Scientist: How does a binder grip a surface crowded with aspartates and glutamates, with only a small greasy patch among them? Carboxylates are costly to strip of water unless something pairs with them. That is the problem posed by this site on a colicin D immunity protein domain-containing protein from the Chryseobacterium group, and our binder is a nanobody.

Target: MNITRRELINICNRFLDDKISKEEIIHFATSVMFDDEDKYECEDEIVEEILAQWDNVHTQSKINTNSIKLLRNALLKMEL

Starting nanobody: QVQLQESGGGLVQAGGSLRLSCAASGTIGKIILSGWYRQAPGKERELVAGILANGSTHYADSVKGRFTISRDNAKNTVYLQMNSLKPEDTAVYYCAVRTREYRGGYRWKWYWGQGTQVTVSS

In silico complex, binder last:
Amino acid sequence: MNITRRELINICNRFLDDKISKEEIIHFATSVMFDDEDKYECEDEIVEEILAQWDNVHTQSKINTNSIKLLRNALLKMEL
Amino acid sequence: QVQLQESGGGLVQAGGSLRLSCAASGTIGKIILSGWYRQAPGKERELVAGILANGSTHYADSVKGRFTISRDNAKNTVYLQMNSLKPEDTAVYYCAVRTREYRGGYRWKWYWGQGTQVTVSS
Repeated sequence: MNITRRELINICNRFLDDKISKEEIIHFATSVMFDDEDKYECEDEIVEEILAQWDNVHTQSKINTNSIKLLRNALLKMEL
Repeated sequence: QVQLQESGGGLVQAGGSLRLSCAASGTIGKIILSGWYRQAPGKERELVAGILANGSTHYADSVKGRFTISRDNAKNTVYLQMNSLKPEDTAVYYCAVRTREYRGGYRWKWYWGQGTQVTVSS
């Protein structure tokens, strides 16, 4: 599965709708980054940087309503 | 291209320690993460410990508190310090890195070491 900006927008929306937790976002990022079975691919450096930030214990405080809303909006503008 | 060389495996008594090393060469500036994976006979390969380029670290629950991953950027080497070893830790340990590749577009690629045997006896 290729992890795209659209997939990250969907994850942001689910977080903002209280359908997934901060811990689920972190687990998703870790699972994608360390996947050794080629289940996930990433063809976008912006997506890689976001996943690395979600996986980083020093930046995980940025997984909150305001910051995820800003991120989602920035990703939406790139898709236009 | 990245080449990996593991070292430091061997036979050790339960409760003992080993330090694994993984020296990287080639286009190492494109590495986004490094990790140690292990595979025991008849088992699936599993992540033991990982370290991202940004310094974030991860550990399997079975090794947390006993194993420490670290990196020496001057030597392009990743280490796994294994303390309080148990017979259950017996496996072939593989160093792996994931890289950014820009050939035909941006993508990720895995490179693997040859593996080093760790045997923990009672």

Colleague: The complexes are computer models, so both structures and binding outcomes are predictions. Numbering runs sequentially along each chain, with no antibody scheme. Every mutation is in the binder and is judged against the baseline, the best design so far.

Scientist: The first trial is L33->V/S34->W/R98->G. L33 rests on target M33 and F34, S34 grazes F34, and R98 hydrogen-bonds to the backbone of target V32, M33 and Y40. Does binding improve, suffer or hold?

Colleague: It likely suffers badly, and no reliable complex emerges. Glycine cannot replace arginine's hydrogen bonds, and tryptophan may crowd the patch, but the effects can't be separated.

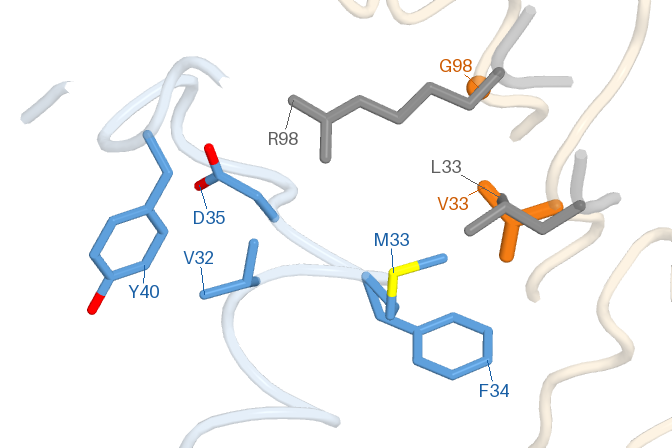
R98->G and L33->V near target V32, M33, F34 and Y40, with old side chains gray, new ones orange and target residues blue. Throughout, dashed lines are the polar contacts of just the one model drawn; some don't hold up in repeat predictions, and the text doesn't count them.

Scientist: In CDR2, G50 and I51 only brush target F34. True or false: G50->S/I51->K strengthens binding.

Colleague: False; predicted binding is far weaker, with no dependable pose. Such light contacts don't explain that. Perhaps the mutations disturb the loop's own packing.

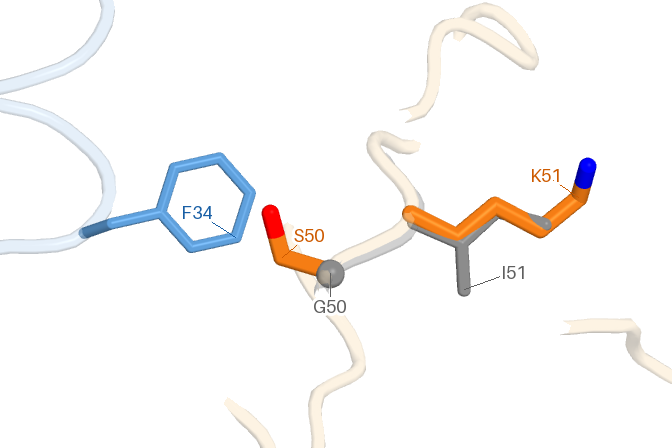
G50->S and I51->K near target F34, overlaid on the earlier design's pose.

Scientist: I32 lies against target E48, and W108 in CDR3 covers target V32, M33, C42 and E48. Does I32->K/W108->N gain or lose affinity?

Colleague: It loses much of its predicted affinity, and its placement becomes uncertain. Lysine could suit the acid, but asparagine probably cannot replace a broad ring over nonpolar residues.

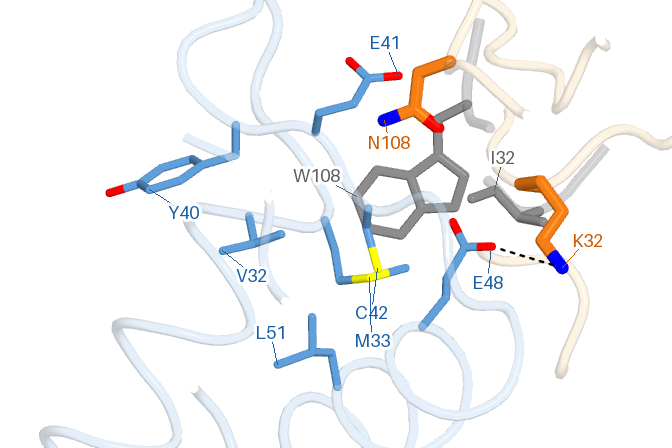
W108->N and I32->K near target V32, M33, C42 and E48.

Scientist: Back to R98 and its bonds to the target backbone. Is binding impaired by R98->H alone?

Colleague: Yes, severely in the prediction, which finds no convincing pose. Histidine is shorter and mostly neutral, so arginine's reach and hydrogen-bond donors appear essential here.

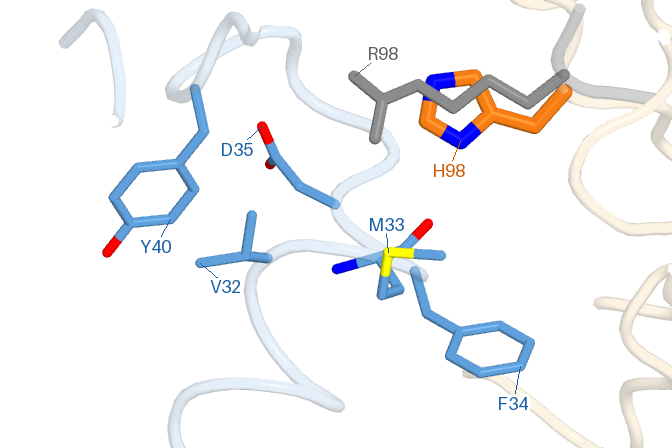
R98->H near target V32, M33 and Y40.

Scientist: S56 hydrogen-bonds to the backbone of target D55, while R107 skims target C42 and E43. What is your estimate for S56->N/R107->H?

Colleague: Binding likely improves, and this becomes the baseline. Binder N56 hydrogen-bonds to target N56 and the backbone of target A52, while H107 stays peripheral. Binder R100 adds a salt bridge to target E45, and W108 a backbone bond to target E41. The longer amide may suit this polar edge, though either mutation could be responsible.

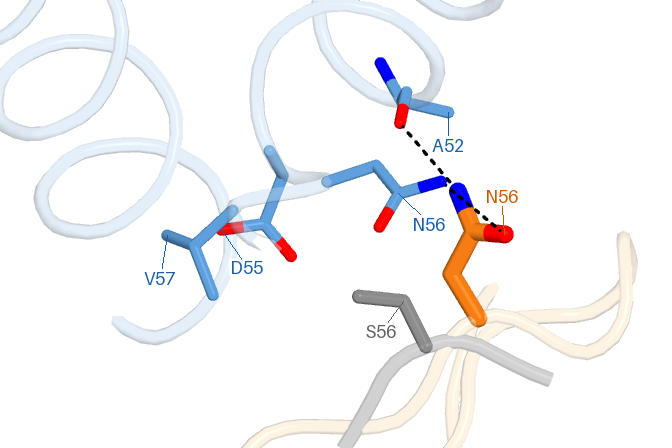
S56->N near target A52, D55, N56 and V57.

Scientist: H58 sits against target T30 and F34. True or false: H58->L strengthens binding.

Colleague: False; modelled binding gets weaker. Leucine keeps F34 but loses T30. A flat, polar ring seems to fit this border of the greasy patch better.

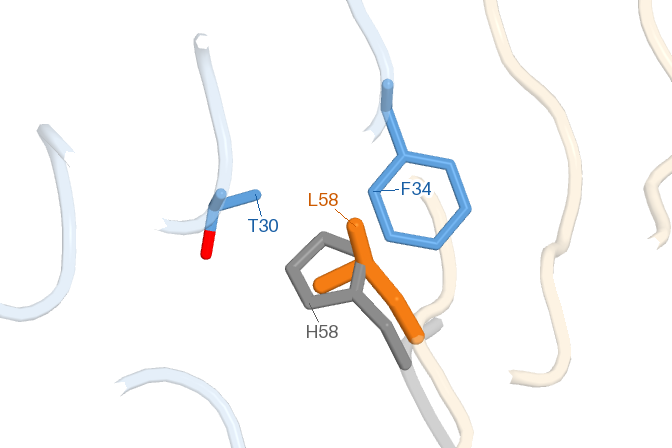
H58->L near target T30 and F34.

Scientist: In the baseline, Y106 leans on target E43. Does Y106->P gain or lose affinity?

Colleague: It gains predicted affinity and is carried forward. Proline keeps the E43 contact, and binder R100 trades its salt bridge with target E45 for a hydrogen bond to the backbone of target C42. Proline may be holding CDR3 in a favorable shape.

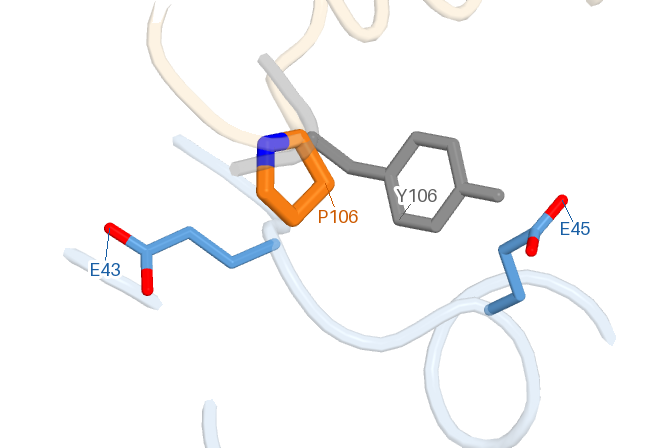
Y106->P near target E43 and E45.

Scientist: H58 now also hydrogen-bonds to target D55, and R98 still holds the target backbone. Is binding impaired by H58->D/R98->H?

Colleague: Yes, it is predicted to fall sharply, leaving no trustworthy complex. Aspartate might repel D55, but R98->H did similar damage alone, so we learn little about position 58.

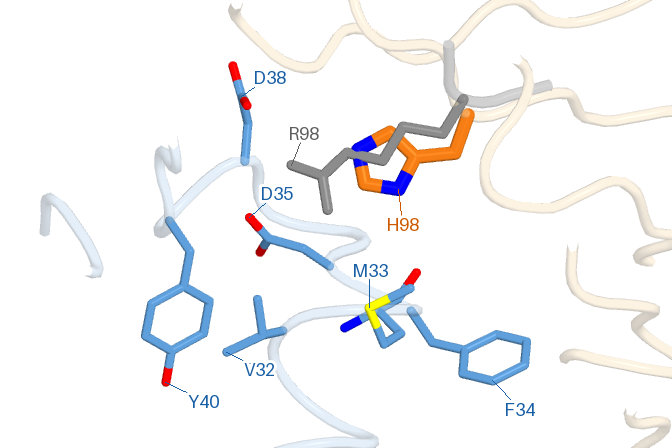
R98->H near target V32, M33, D38 and Y40.

Scientist: Neither T57 nor R103 makes lasting contact with the target. How would T57->I/R103->D affect binding?

Colleague: It likely maintains binding, and the baseline stays. Neither new residue engages the target, which may be why even a charge reversal is tolerated.

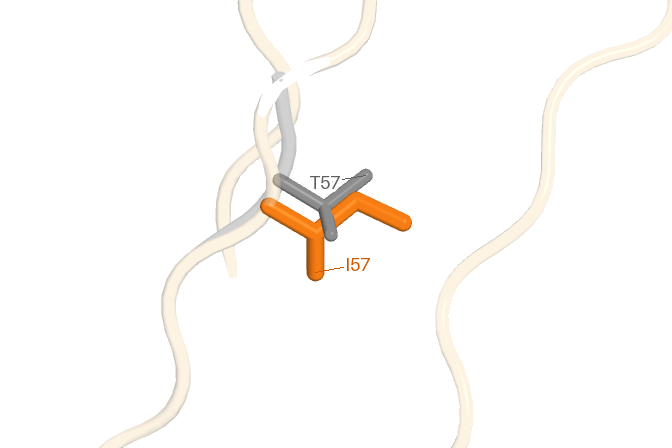
T57->I, with no target residue close enough to draw.

Scientist: I32 touches target E48, and P106 touches target E43. True or false: I32->V/P106->L strengthens binding.

Colleague: False; computed binding weakens. Both contacts survive, but binder K30 loses a salt bridge to target E48. Binder R100 regains its bridge to target E45 while releasing the backbone of target C42 and E43. That fits a shaping role for proline, though valine may contribute.

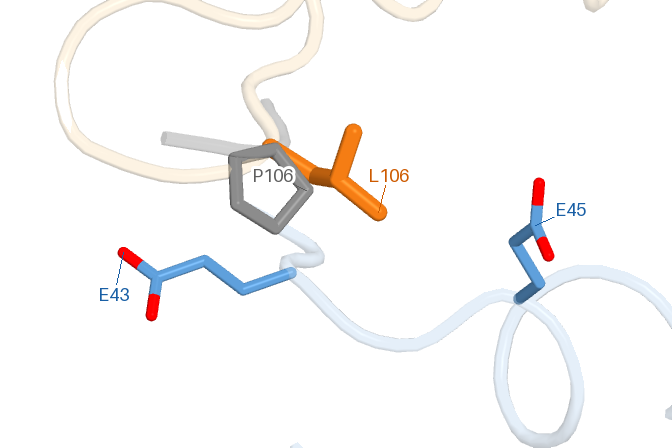
P106->L near target E43 and E45.

Scientist: N54 hydrogen-bonds to the backbone of target A52, and H107 grazes target E41 and C42. Does N54->G/H107->R gain or lose affinity?

Colleague: It loses affinity in the model. Glycine makes no stable contact, and arginine remains as marginal as histidine. The missing hydrogen bond is a plausible cause, and the extra positive charge finds no partner.

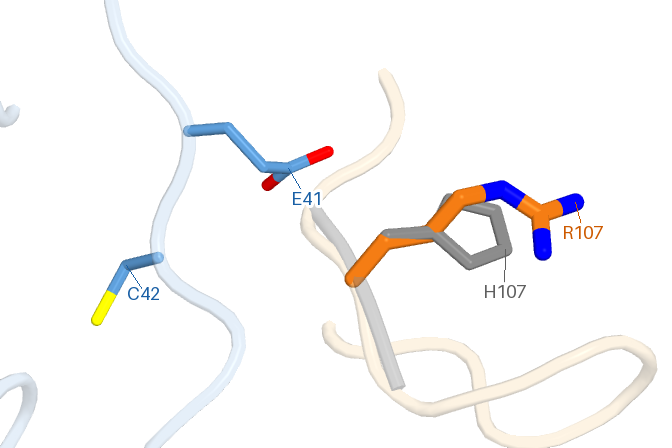
H107->R near target E41 and C42.

Scientist: K30 pairs with target E48. W108 spreads over target V32, M33, E41, C42 and E48, hydrogen-bonding to both glutamates. Is binding impaired by K30->S/W108->R?

Colleague: Yes, a large loss is predicted. Serine loses the salt bridge. Arginine bonds to the backbone of target V32 and Y40 but packs only against C42, and binder R98 lets go of the target's M33 and Y40 backbone. The new arginine may compete with R98 while leaving the patch uncovered.

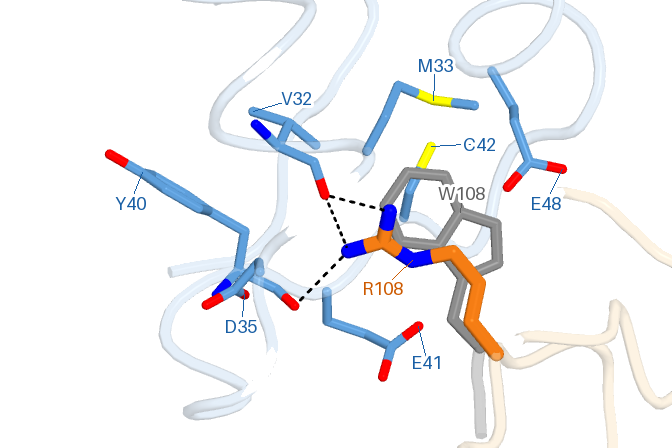
W108->R near target V32, M33, Y40, C42 and E48.

Scientist: L52 contacts target M33, F34 and D55, while G29 and R103 have no regular partner. What do you expect from G29->P/L52->T/R103->D?

Colleague: Binding likely improves, giving a new baseline. Threonine keeps only F34, and the other two remain out of contact, so the contacts don't explain the gain. R103->D made little difference alongside T57->I, which hints at proline stiffening CDR1 or threonine fitting CDR2 better.

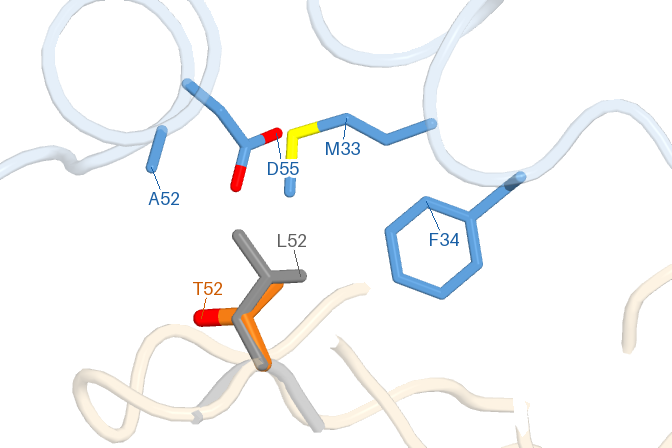
L52->T near target M33, F34 and D55.

Scientist: Binder N56 now hydrogen-bonds to target D55 and V57. W108 covers the patch, and W110 lies along target F34, D35 and D36. True or false: N56->T/W108->F/W110->N strengthens binding.

Colleague: False; predicted binding is much weaker. Threonine bonds to target N56 instead. Phenylalanine loses target V32 and M33 and the hydrogen bond to E48. N110 bonds to target D35 and D38 but gives up the packing. The new polar contacts apparently cannot repay what is lost.

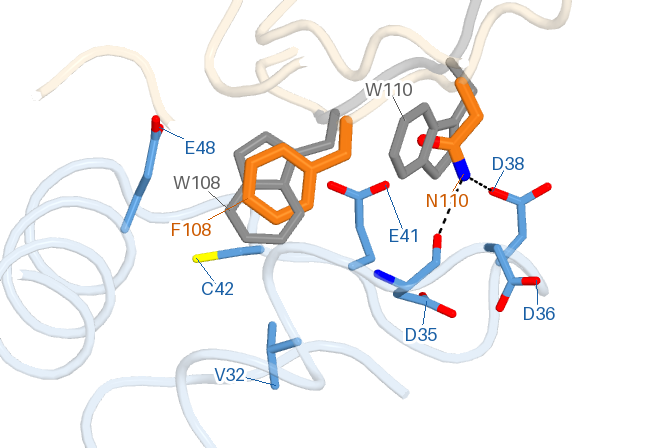
W108->F and W110->N near target V32, D35, D36, D38 and E48.

Scientist: R100 bridges to target E48 and bonds to the backbone of target C42 and E43, and both tryptophans sit as before. Does R100->Y/W108->L/W110->F gain or lose affinity?

Colleague: It loses heavily in predicted affinity, with no settled binding mode. A charge and both indoles disappear together, so nonpolar bulk alone is probably insufficient.

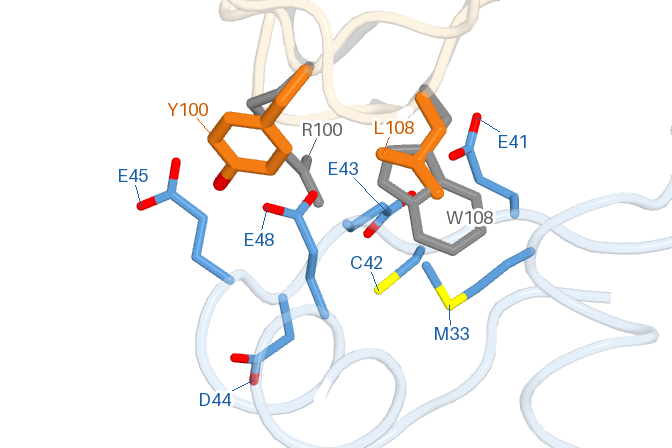
R100->Y and W108->L near target C42, E43 and E48, overlaid on the earlier design's pose.

Scientist: I32 meets target E48, L33 meets target M33 and F34, and H58 meets target T30, F34 and D55. Is binding impaired by I32->K/L33->Y/H58->S?

Colleague: Yes, greatly, according to the model. K32 forms a salt bridge with E48, but binder K30 loses its own. Y33 and S58 retain only F34, and binder Y37 loses its bond to that residue's backbone. The charge pair seems merely relocated, while the fit around the patch deteriorates.

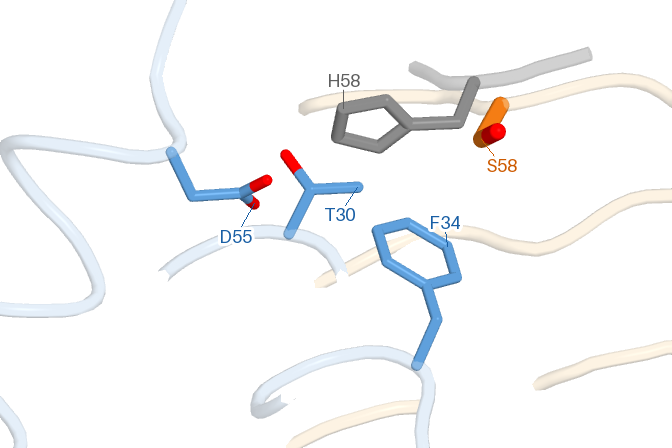
H58->S near target T30, F34 and D55.

Scientist: Binder N56 bonds to target D55 and V57, P106 rests on target E43, and H107 skims target E41 and C42. Your estimate for N56->Y/P106->Y/H107->R?

Colleague: It likely impairs binding substantially. Y56 packs along target D55 to V57 without those hydrogen bonds, and R107 hardly engages. Y106 reaches target E43 to E45 and bonds to E48, yet binder K30 loses E48 and R100 loses the target's C42 backbone. The larger rings may disrupt better interactions than they supply.

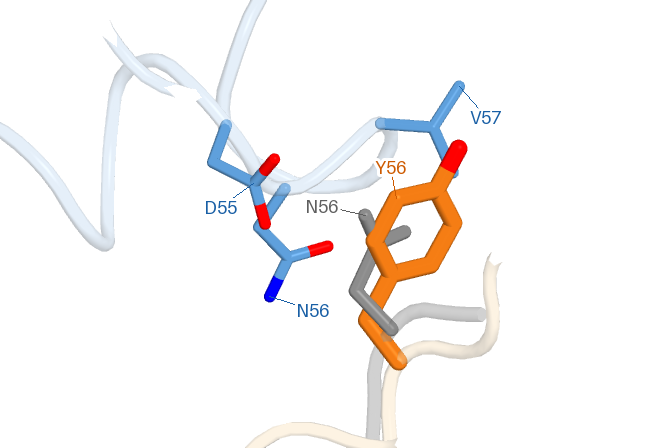
N56->Y near target D55, N56 and V57.

Scientist: N54 and R98 hold their stretches of target backbone, and W110 lines target F34 to D36. True or false: N54->K/R98->I/W110->H strengthens binding.

Colleague: False; expected binding drops steeply. K54 pairs with target E49 and H110 bonds to target D35 and D38, but I98 only grazes target M33. Losing R98's hydrogen bonds could suffice, as the earlier replacements suggest.

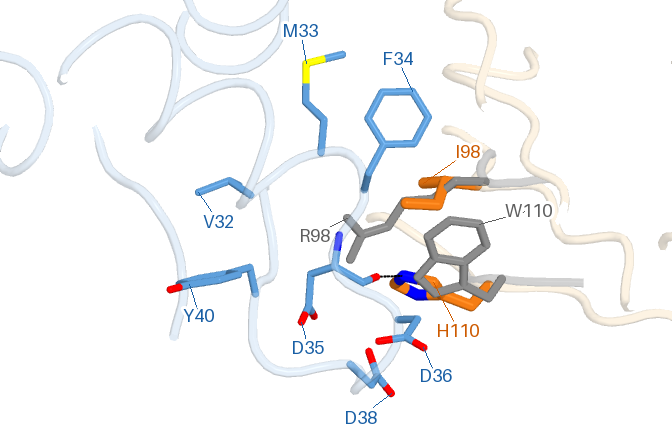
W110->H and R98->I near target V32, M33, D35, D38 and Y40.

Scientist: I32 touches target E48, G50 sits just off target F34, and binder N56 bonds to target D55 and V57. Does I32->L/G50->R/N56->G gain or lose affinity?

Colleague: It loses a great deal of predicted affinity. Leucine keeps E48, G56 loses the hydrogen bonds, and arginine presses on F34. Framework Y37 and R45 lose their bonds to the backbone of target F34 and D36, suggesting that bulk at position 50 pries the surfaces apart.

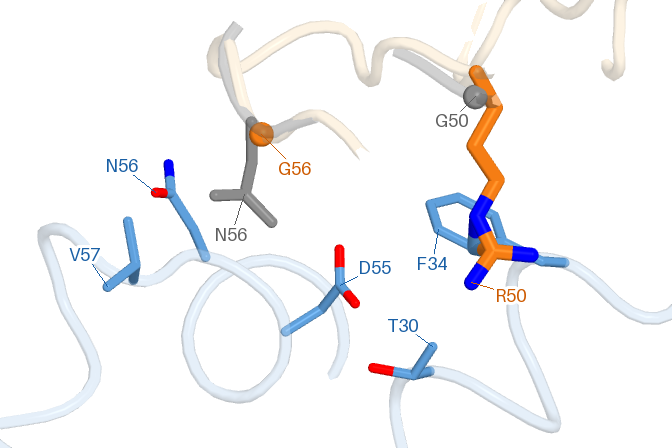
N56->G and G50->R near target F34, D55, N56 and V57.

Scientist: Which design comes out best overall?

Colleague: The one carrying G29->P/L52->T/S56->N/R103->D/Y106->P/R107->H. It has a confidently modelled interface and is predicted to bind far better than the start.

Final nanobody: QVQLQESGGGLVQAGGSLRLSCAASGTIPKIILSGWYRQAPGKERELVAGITANGNTHYADSVKGRFTISRDNAKNTVYLQMNSLKPEDTAVYYCAVRTREYDGGPHWKWYWGQGTQVTVSS

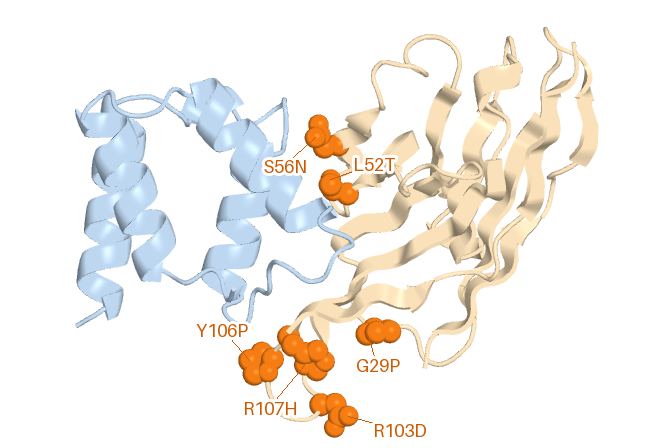
The whole final complex, with the target pale blue, the binder pale orange and side chains that differ from the start as orange spheres.

Scientist: So what does this target want from a binder?

Colleague: The predictions favor a covered nonpolar patch ringed by well-placed hydrogen-bond donors. At the center, they favor arginine at binder position 98, reaching the backbone of target V32, M33 and Y40. Tryptophans at 108 and 110 combine broad packing with hydrogen bonding, although they were only replaced alongside other mutations. Binder L33, L47, T52 and H58 surround target F34, with histidine preferred over leucine at 58.

At the edges, binder K30 and R100 pair with target E48, and framework R45 with target D36. The amides of binder N54 and N56 suit the backbone from target A52 to V57. Proline is favored at 106, perhaps for loop shape.

The predictions argue against shortening R98, shrinking the tryptophans and, more tentatively, filling the space at G50. They also discourage adding positive charge just because the target is acidic, since a new salt bridge did not rescue variants that gave up packing or backbone hydrogen bonds.